# Edits to a minibinder against PqqD

Target: coenzyme PQQ synthesis protein D (PqqD), from Bacillaceae.

Target sequence: MAMGALANQYVTQAAGNVVSQMGSEKVMFNTARGKYYNLGETGGEIWDIMAGPVQIKDIVARLQETYNVSESECRYQVEVFLEMMRKEELIVLGE

Starting binder: NKFSEKFNLNIYPVYKFEFYSKDKGEKYDFIYTIELPLTLEDIKKFKSKEEIEKFFEEIAKKYANNKKIFLRLLPAMTEILYKVLKMLQ

Folding the sequences together gives this model.
């Protein structure tokens, strides 16, 4: 249902992805499914934050240090992005 | 190039970040999925980084849609496949 919207939910990178940095952008390959993802700059930043388990609120706080965006707008966009990542099995959710 | 003909390339945007306020300008940062389902068995068939480069160049010649995006990603995509190939050896 709503991904990452629940309080205290943790997210982290799933295993089996190989990355390369292309300037400020990150490109990733999922070895299980043979798919590439251009995460771009912001997606790449979020990916790096999820190297270990983090709460969604901490992702939002870190992005607000870089971007001129309200907390609620940032959280909304992060949650939509993480739902896409979850559907592609690129992240792991936990408590 | 029969090997490259097994693969249909799809590049499509899956998300767009809009992180600057609209009254001060917006930054758009598109995320693309590149569907080119290479298995580990397929990757093992490459003998060198140069063969990987030629493989992607052949695919780029056949792909008309979003070719500019694909060509920009080729070095990173090549580097990634070479990393995977090295891990498999």
């Amino acid at each position: 249902m709503a991904m990452g919207a629940l309080a205290n939910q943790y997210v982290t990178q799933a295993a089996g992805n190989v990355v390369s940095q292309m300037g400020s952008e990150k490109v990733m390959f999922n070895t299980a499914r043979g798919k590439y993802y251009n995460l771009g700059e912001t997606g790449g930043e979020i990916w790096d934050i999820m190297a270990g388990p983090v709460q969604i609120k901490d992702i939002v706080a870190r992005l607000q240090e870089t971007y001129n965006v309200s907390e609620s707008e940032c959280r909304y966009q992060v949650e939509v992005f993480l739902e896409m990542m979850r559907k592609e099995e690129l992240i792991v959710l936990g408590e | 190039n029969k090997f490259s003909e097994k693969f249909n390339l799809n590049i499509y945007p899956v998300y767009k970040f809009e992180f600057y306020s609209k009254d001060k300008g917006e930054k758009y940062d598109f995320i693309y999925t590149i569907e080119l389902p290479l298995t580990l068995e397929d990757i093992k068939k490459f003998k060198s980084k140069e063969e990987i480069e030629k493989f992607f160049e052949e695919i780029a010649k056949k792909y008309a849609n979003n070719k500019k995006i694909f060509l920009r990603l080729l070095p990173a995509m090549t580097e990634i496949l070479y990393k995977v190939l090295k891990m498999l050896q």

Every statement about binding is a prediction drawn from a modelled interface, with structures and outcomes alike computed rather than measured.

1. Y20V left predicted binding about the same as that of the starting design. Binder loop residue Tyr20 had only grazed target Tyr67 and Asn68. Valine made a backbone hydrogen bond with that asparagine, to no clear advantage, and the edit was not kept.

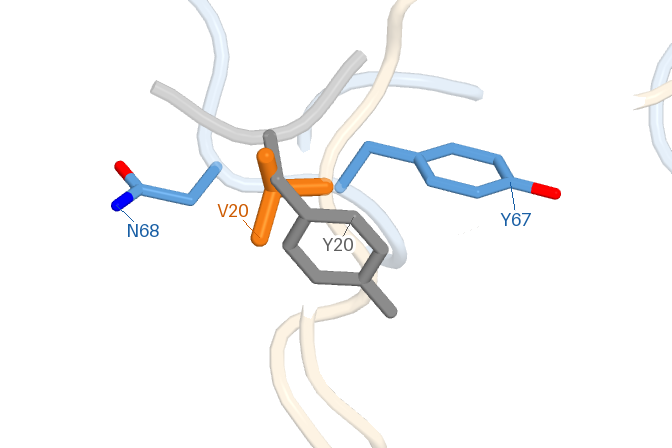
Y20V beside target Tyr67 and Asn68, with the old side chain gray, the new one orange and target residues blue. Dashes in these pictures mark polar contacts in a single prediction; the text follows the consensus of the predictions, so the two can differ.

2. R72Y with I80L was predicted to bind more weakly, so the starting design stayed. On the binder's fourth helix, Tyr72 replaced arginine's salt bridge to target Glu25 with a hydrogen bond and packing, while Leu80 touched the same target residues as isoleucine had. The lost charge pair or the altered branching could have been responsible.

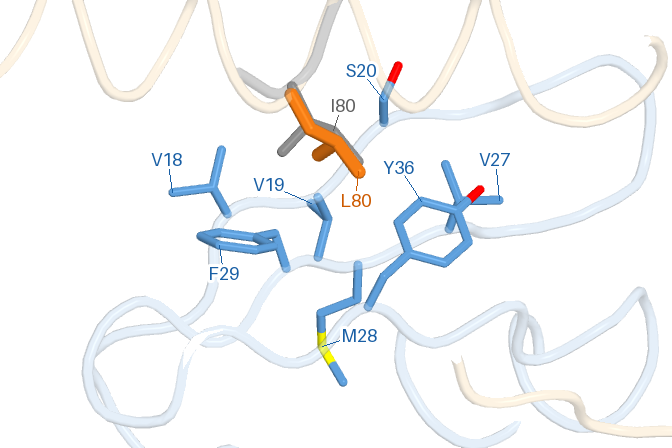
I80L against target Val18, Val27, Phe29 and Tyr36.

3. Y32H and L38I made little difference to predicted binding and were set aside. Binder His32 stopped packing against target Asn38 but kept their backbone hydrogen bond, which needs no particular side chain. Binder Ile38 made fuller contact with target Phe29.

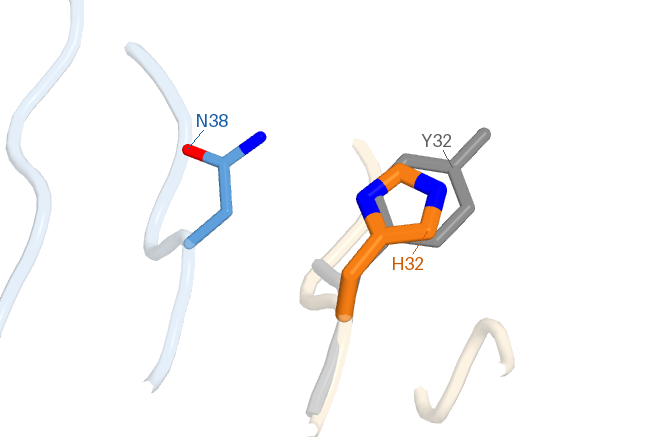
Y32H next to target Asn38.

4. V84P made predicted binding much weaker and was dropped. Binder Val84 had rested against target Val18, whereas proline held no lasting contact. Proline lacks the backbone NH that a helix uses for hydrogen bonding, so it may also have disturbed the binder's fourth helix.

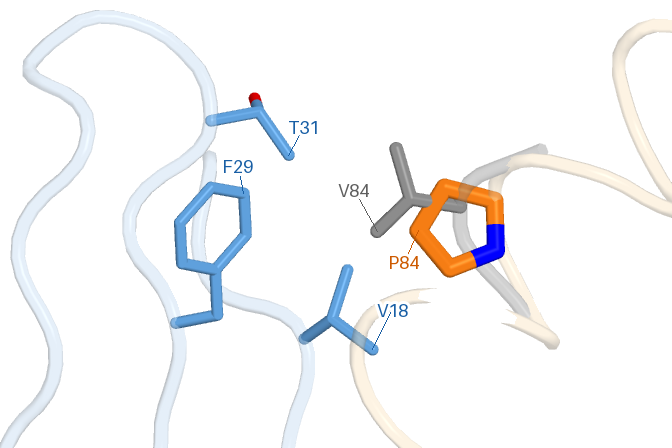
V84P near target Val18, Phe29 and Thr31.

5. With L36I, predicted binding was essentially unchanged, and the starting design remained. Binder Ile36 gained a backbone hydrogen bond with target Gly34, but binder Ile34 lost its packing against target Tyr36, perhaps an even trade.

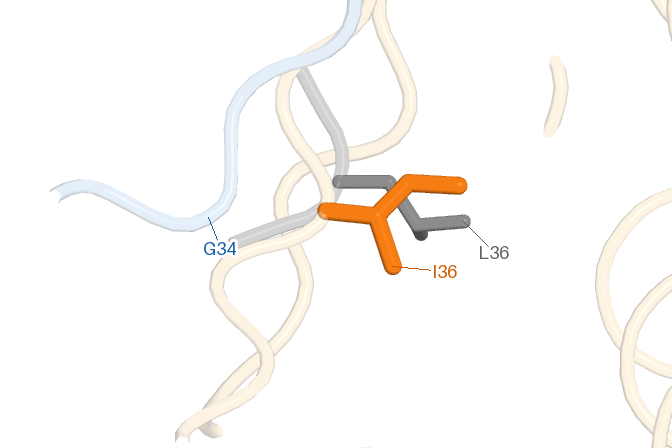
L36I beside target Gly34.

6. E26K with F30P was predicted to bind more tightly and became the best design so far. Binder position 26 had no stable target contact before or after, and position 30 only skimmed the surface. Nearby, binder Lys27 exchanged packing against target Tyr67 for a hydrogen bond. The contacts did not clearly explain the gain, and neither edit was tried alone.

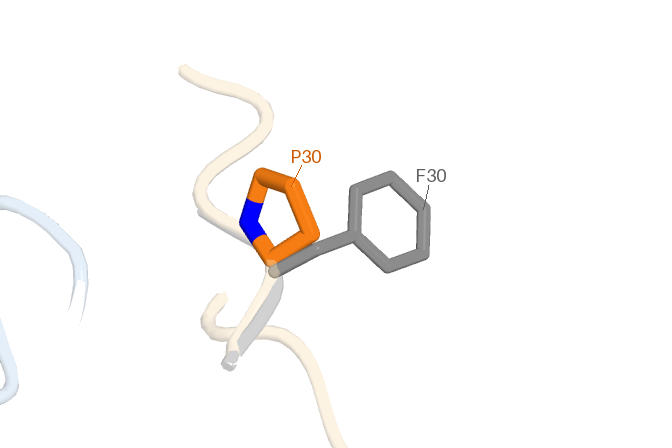
F30P, with no target residue near enough to draw.

7. L81M and V84I gave weaker predicted binding than design 6 and were discarded. Binder Met81 still lay against target Phe29 and Tyr36, and binder Ile84 against target Val18 and Phe29. The new shapes may have shifted the helix, since binder Arg72 lost contact with target Met22.

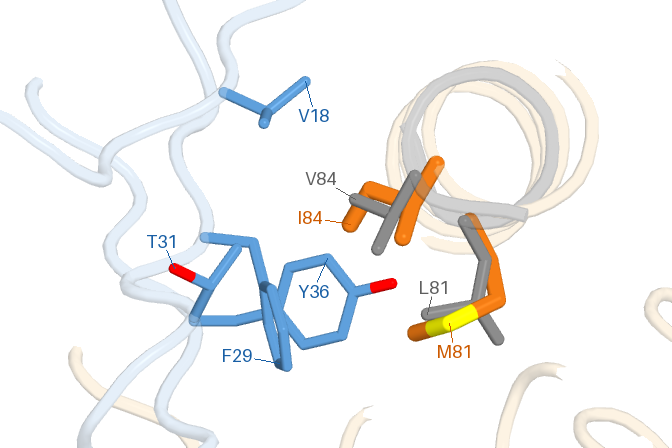
V84I and L81M with target Val18, Phe29, Thr31 and Tyr36.

8. K27N with I80F was predicted to bind far more weakly and was not kept. The binder could not be placed reliably, so the new contacts were unknown. Asparagine could not preserve binder Lys27's salt bridge to target Glu41, and phenylalanine may have been too bulky for binder Ile80's site on the target's strands.

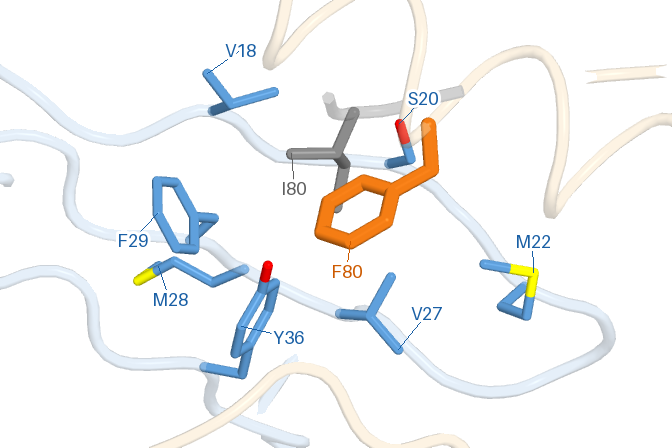
I80F among target Val18, Met22, Val27, Phe29 and Tyr36.

9. F17N and I34F weakened predicted binding, leaving design 6 in place. Binder Phe17 had nestled among target Thr42, Ile46, Gln77 and Phe81, none of which the small, polar asparagine held. Binder Phe34 preserved the backbone hydrogen bond and packing with target Tyr36. The contacts pointed toward position 17, although this pair did not isolate it.

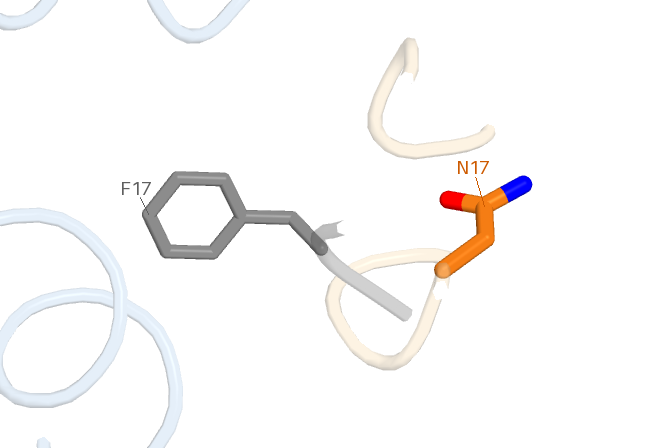
F17N, with the old binder laid onto the new pose and no target residue close enough to draw.

10. For F19Q with A76T, predicted binding was weaker, and both edits were dropped. Binder Gln19 formed hydrogen bonds to target Thr42 and Tyr67 but gave up the ring's packing against target Tyr67, Val69, Cys74 and Gln77. Binder Thr76 added contact with target Ser20. The new polar bonds may not have repaid the lost hydrophobic burial, though the threonine could also have contributed.

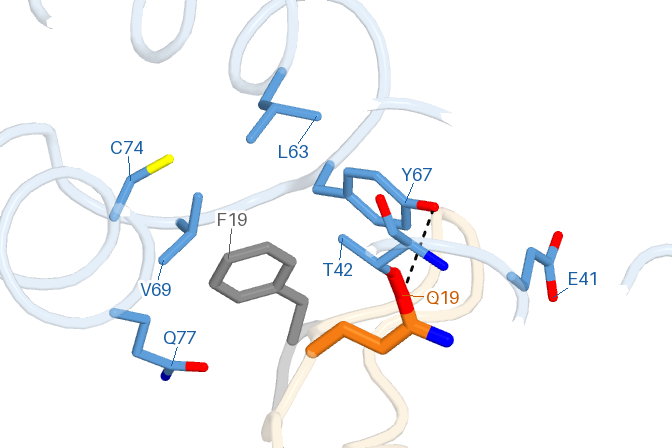
F19Q among target Thr42, Tyr67, Val69, Cys74 and Gln77.

11. E79D strengthened predicted binding and was carried forward on top of design 6. On the binder's fourth helix, Glu79 had hardly met target Ser20, whereas Asp79 packed against it and formed a hydrogen bond. The charge was unchanged, so the shorter side chain probably placed its carboxylate better. Binder Lys27 and Ile34 also gained packing against target Tyr67 and Tyr37, respectively.

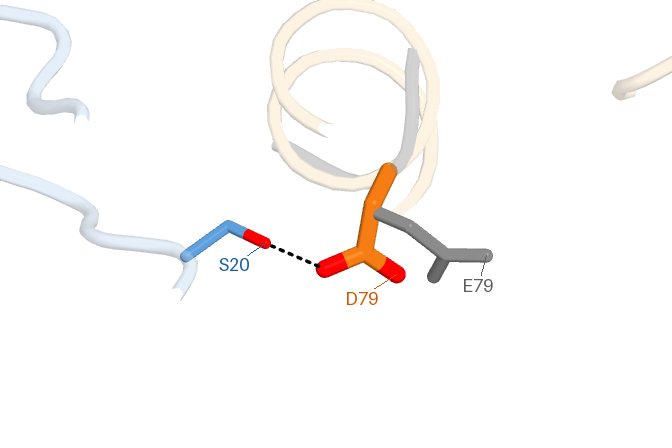
E79D beside target Ser20.

12. The design with Y15F and I31V was predicted to bind much more weakly than design 11 and was set aside. Binder Tyr15 had hydrogen-bonded to the backbone of target Gln77 and leaned on target Val80, Phe81 and Met84. Binder Phe15 instead sat by target Tyr36, Tyr37 and Asn38, suggesting a rearranged pose, while binder Val31 lost isoleucine's hold on target Leu39 and Phe81. Either small truncation might have loosened the original fit.

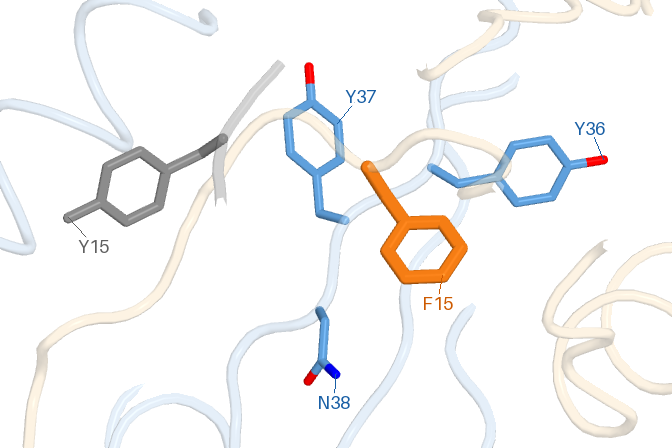
Y15F by target Tyr36, Tyr37 and Asn38, with the old binder laid onto the new pose.

13. K27I with E35Y led to weaker predicted binding and was not adopted. Binder Ile27 still touched target Tyr67 but lost lysine's hydrogen bond to it and the salt bridge to target Glu41. Binder Tyr35 stayed against target Lys35, now without an opposing charge. Poorer charge matching at either site was a plausible cause.

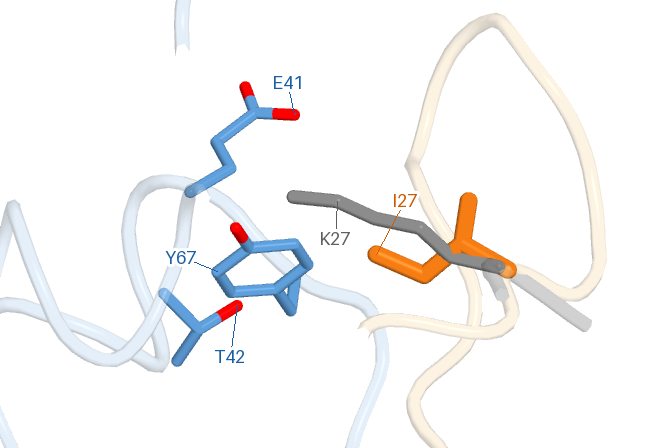
K27I near target Glu41, Thr42 and Tyr67.

14. V14T with M77Y was predicted to bind more weakly, so design 11 remained the best design so far. Binder Thr14 only brushed target Met84, where valine had packed. Binder Tyr77 gained contacts with target Val27 and Asn38, but neighbouring binder Ala76 lost target Met22. Added polarity at 14 or added bulk at 77 may have outweighed the new contacts.

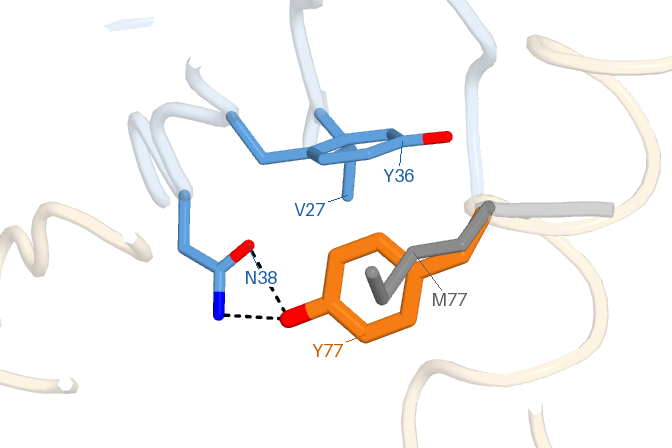
M77Y against target Val27, Tyr36 and Asn38.

15. With T33K and P37G, predicted binding was stronger, and this became the best design so far. On the binder's second strand, Thr33 had made only glancing contact, whereas Lys33 lay against target Tyr37 and formed a salt bridge with target Glu88, despite the like charge of target Lys35 nearby. Binder Gly37, like the proline before it, scarcely reached target Gly34. The lysine offered a plausible explanation, but greater loop flexibility could also have helped.

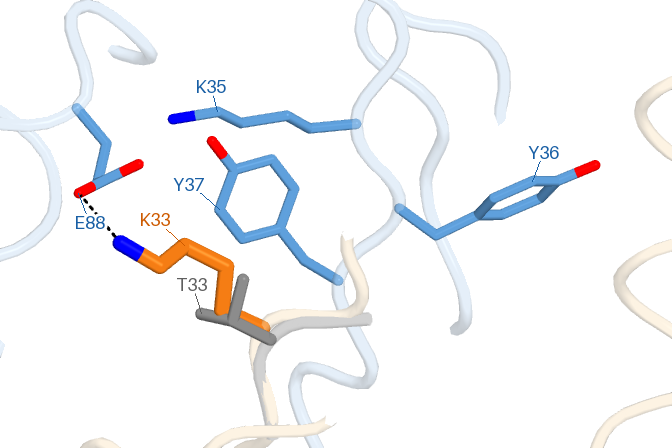
T33K with target Lys35, Tyr36, Tyr37 and Glu88.

16. F17H and L81E gave far weaker predicted binding than design 15 and were discarded. Of phenylalanine's partners, binder His17 retained only target Gln77. Binder Glu81 hydrogen-bonded to target Tyr36 but put a charge against that ring and target Phe29, where shedding water was probably costly.

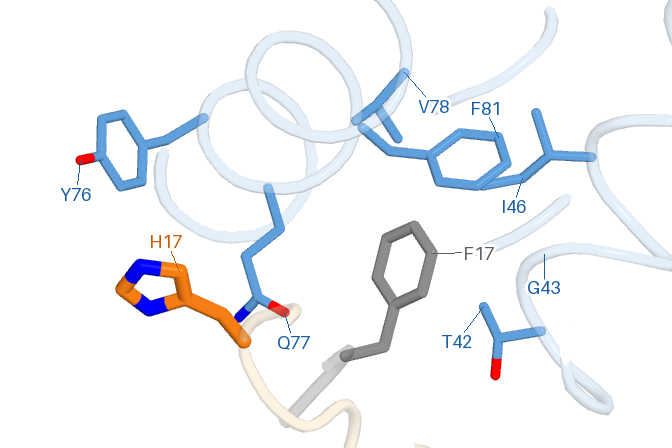
F17H near target Thr42, Ile46, Gln77 and Phe81.

17. F17Q was predicted to bind much more weakly and was not kept. Binder Gln17 lost target Thr42 and Ile46 and only grazed target Gln77 and Phe81. Binder Tyr15 and Lys27 also lost hydrogen bonds to the target. This lone edit suggested that the nonpolar ring both filled its site and steadied the surrounding contacts.

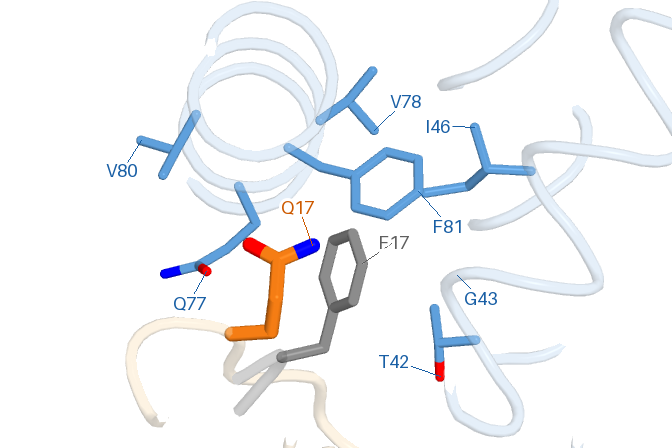
F17Q with target Thr42, Ile46, Gln77 and Phe81.

18. After F17Y and D29E, predicted binding was far weaker, and neither edit was retained. Binder Tyr17 packed only against target Phe81, perhaps because its hydroxyl did not fit. Binder Glu29 kept aspartate's hydrogen bonds to target Glu41 and Thr42, but its extra length may have displaced the loop, where binder Lys27 lost its contacts with target Tyr67.

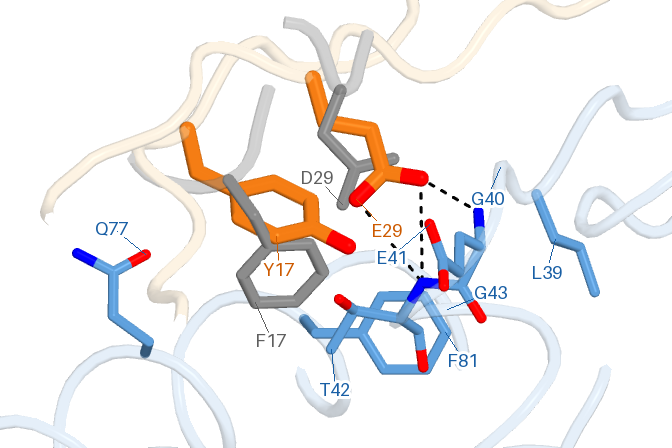
F17Y and D29E near target Glu41, Thr42, Gln77 and Phe81, with the old binder laid onto the new pose.

Design 15 was the best overall, carrying E26K, F30P, T33K, P37G and E79D. It was predicted to bind far more tightly than the starting design, and its interface was modelled with confidence.

Final binder: NKFSEKFNLNIYPVYKFEFYSKDKGKKYDPIYKIELGLTLEDIKKFKSKEEIEKFFEEIAKKYANNKKIFLRLLPAMTDILYKVLKMLQ

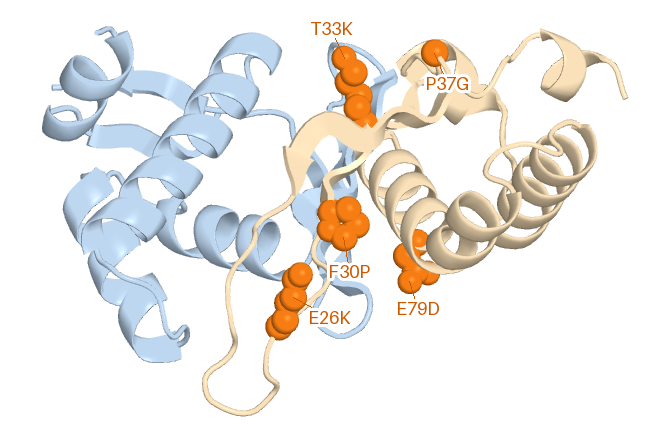
The final complex, with the target pale blue, the binder pale orange and side chains that differ from the start as orange spheres.

The predictions favored a binder that engaged both the helices and the strands of PqqD. The clearest preference was for phenylalanine at binder position 17, against target Ile46 and Phe81. Paired edits gave less direct support for binder Val14, Tyr15, Phe19 and Ile31 as nonpolar or aromatic packing residues, and for binder Lys27 and Asp29 as polar partners of target Glu41 and Thr42.

Along the strand edge, the favored design paired the backbones of binder positions 32 and 34 with target Asn38 and Tyr36, and extended a long, positive side chain from binder position 33 to target Glu88. Its fourth helix laid hydrophobic Ala76, Met77, Ile80, Leu81 and Val84 across the target's strands, with a short acid at binder position 79 beside target Ser20.

The predictions disfavored more polar replacements for binder Phe17 and proline at binder position 84. With less certainty, they argued against removing salt bridges, enlarging the helix's packed side chains or placing a charge among them. An added hydrogen bond was no guarantee of stronger predicted binding, especially when packing was lost with it.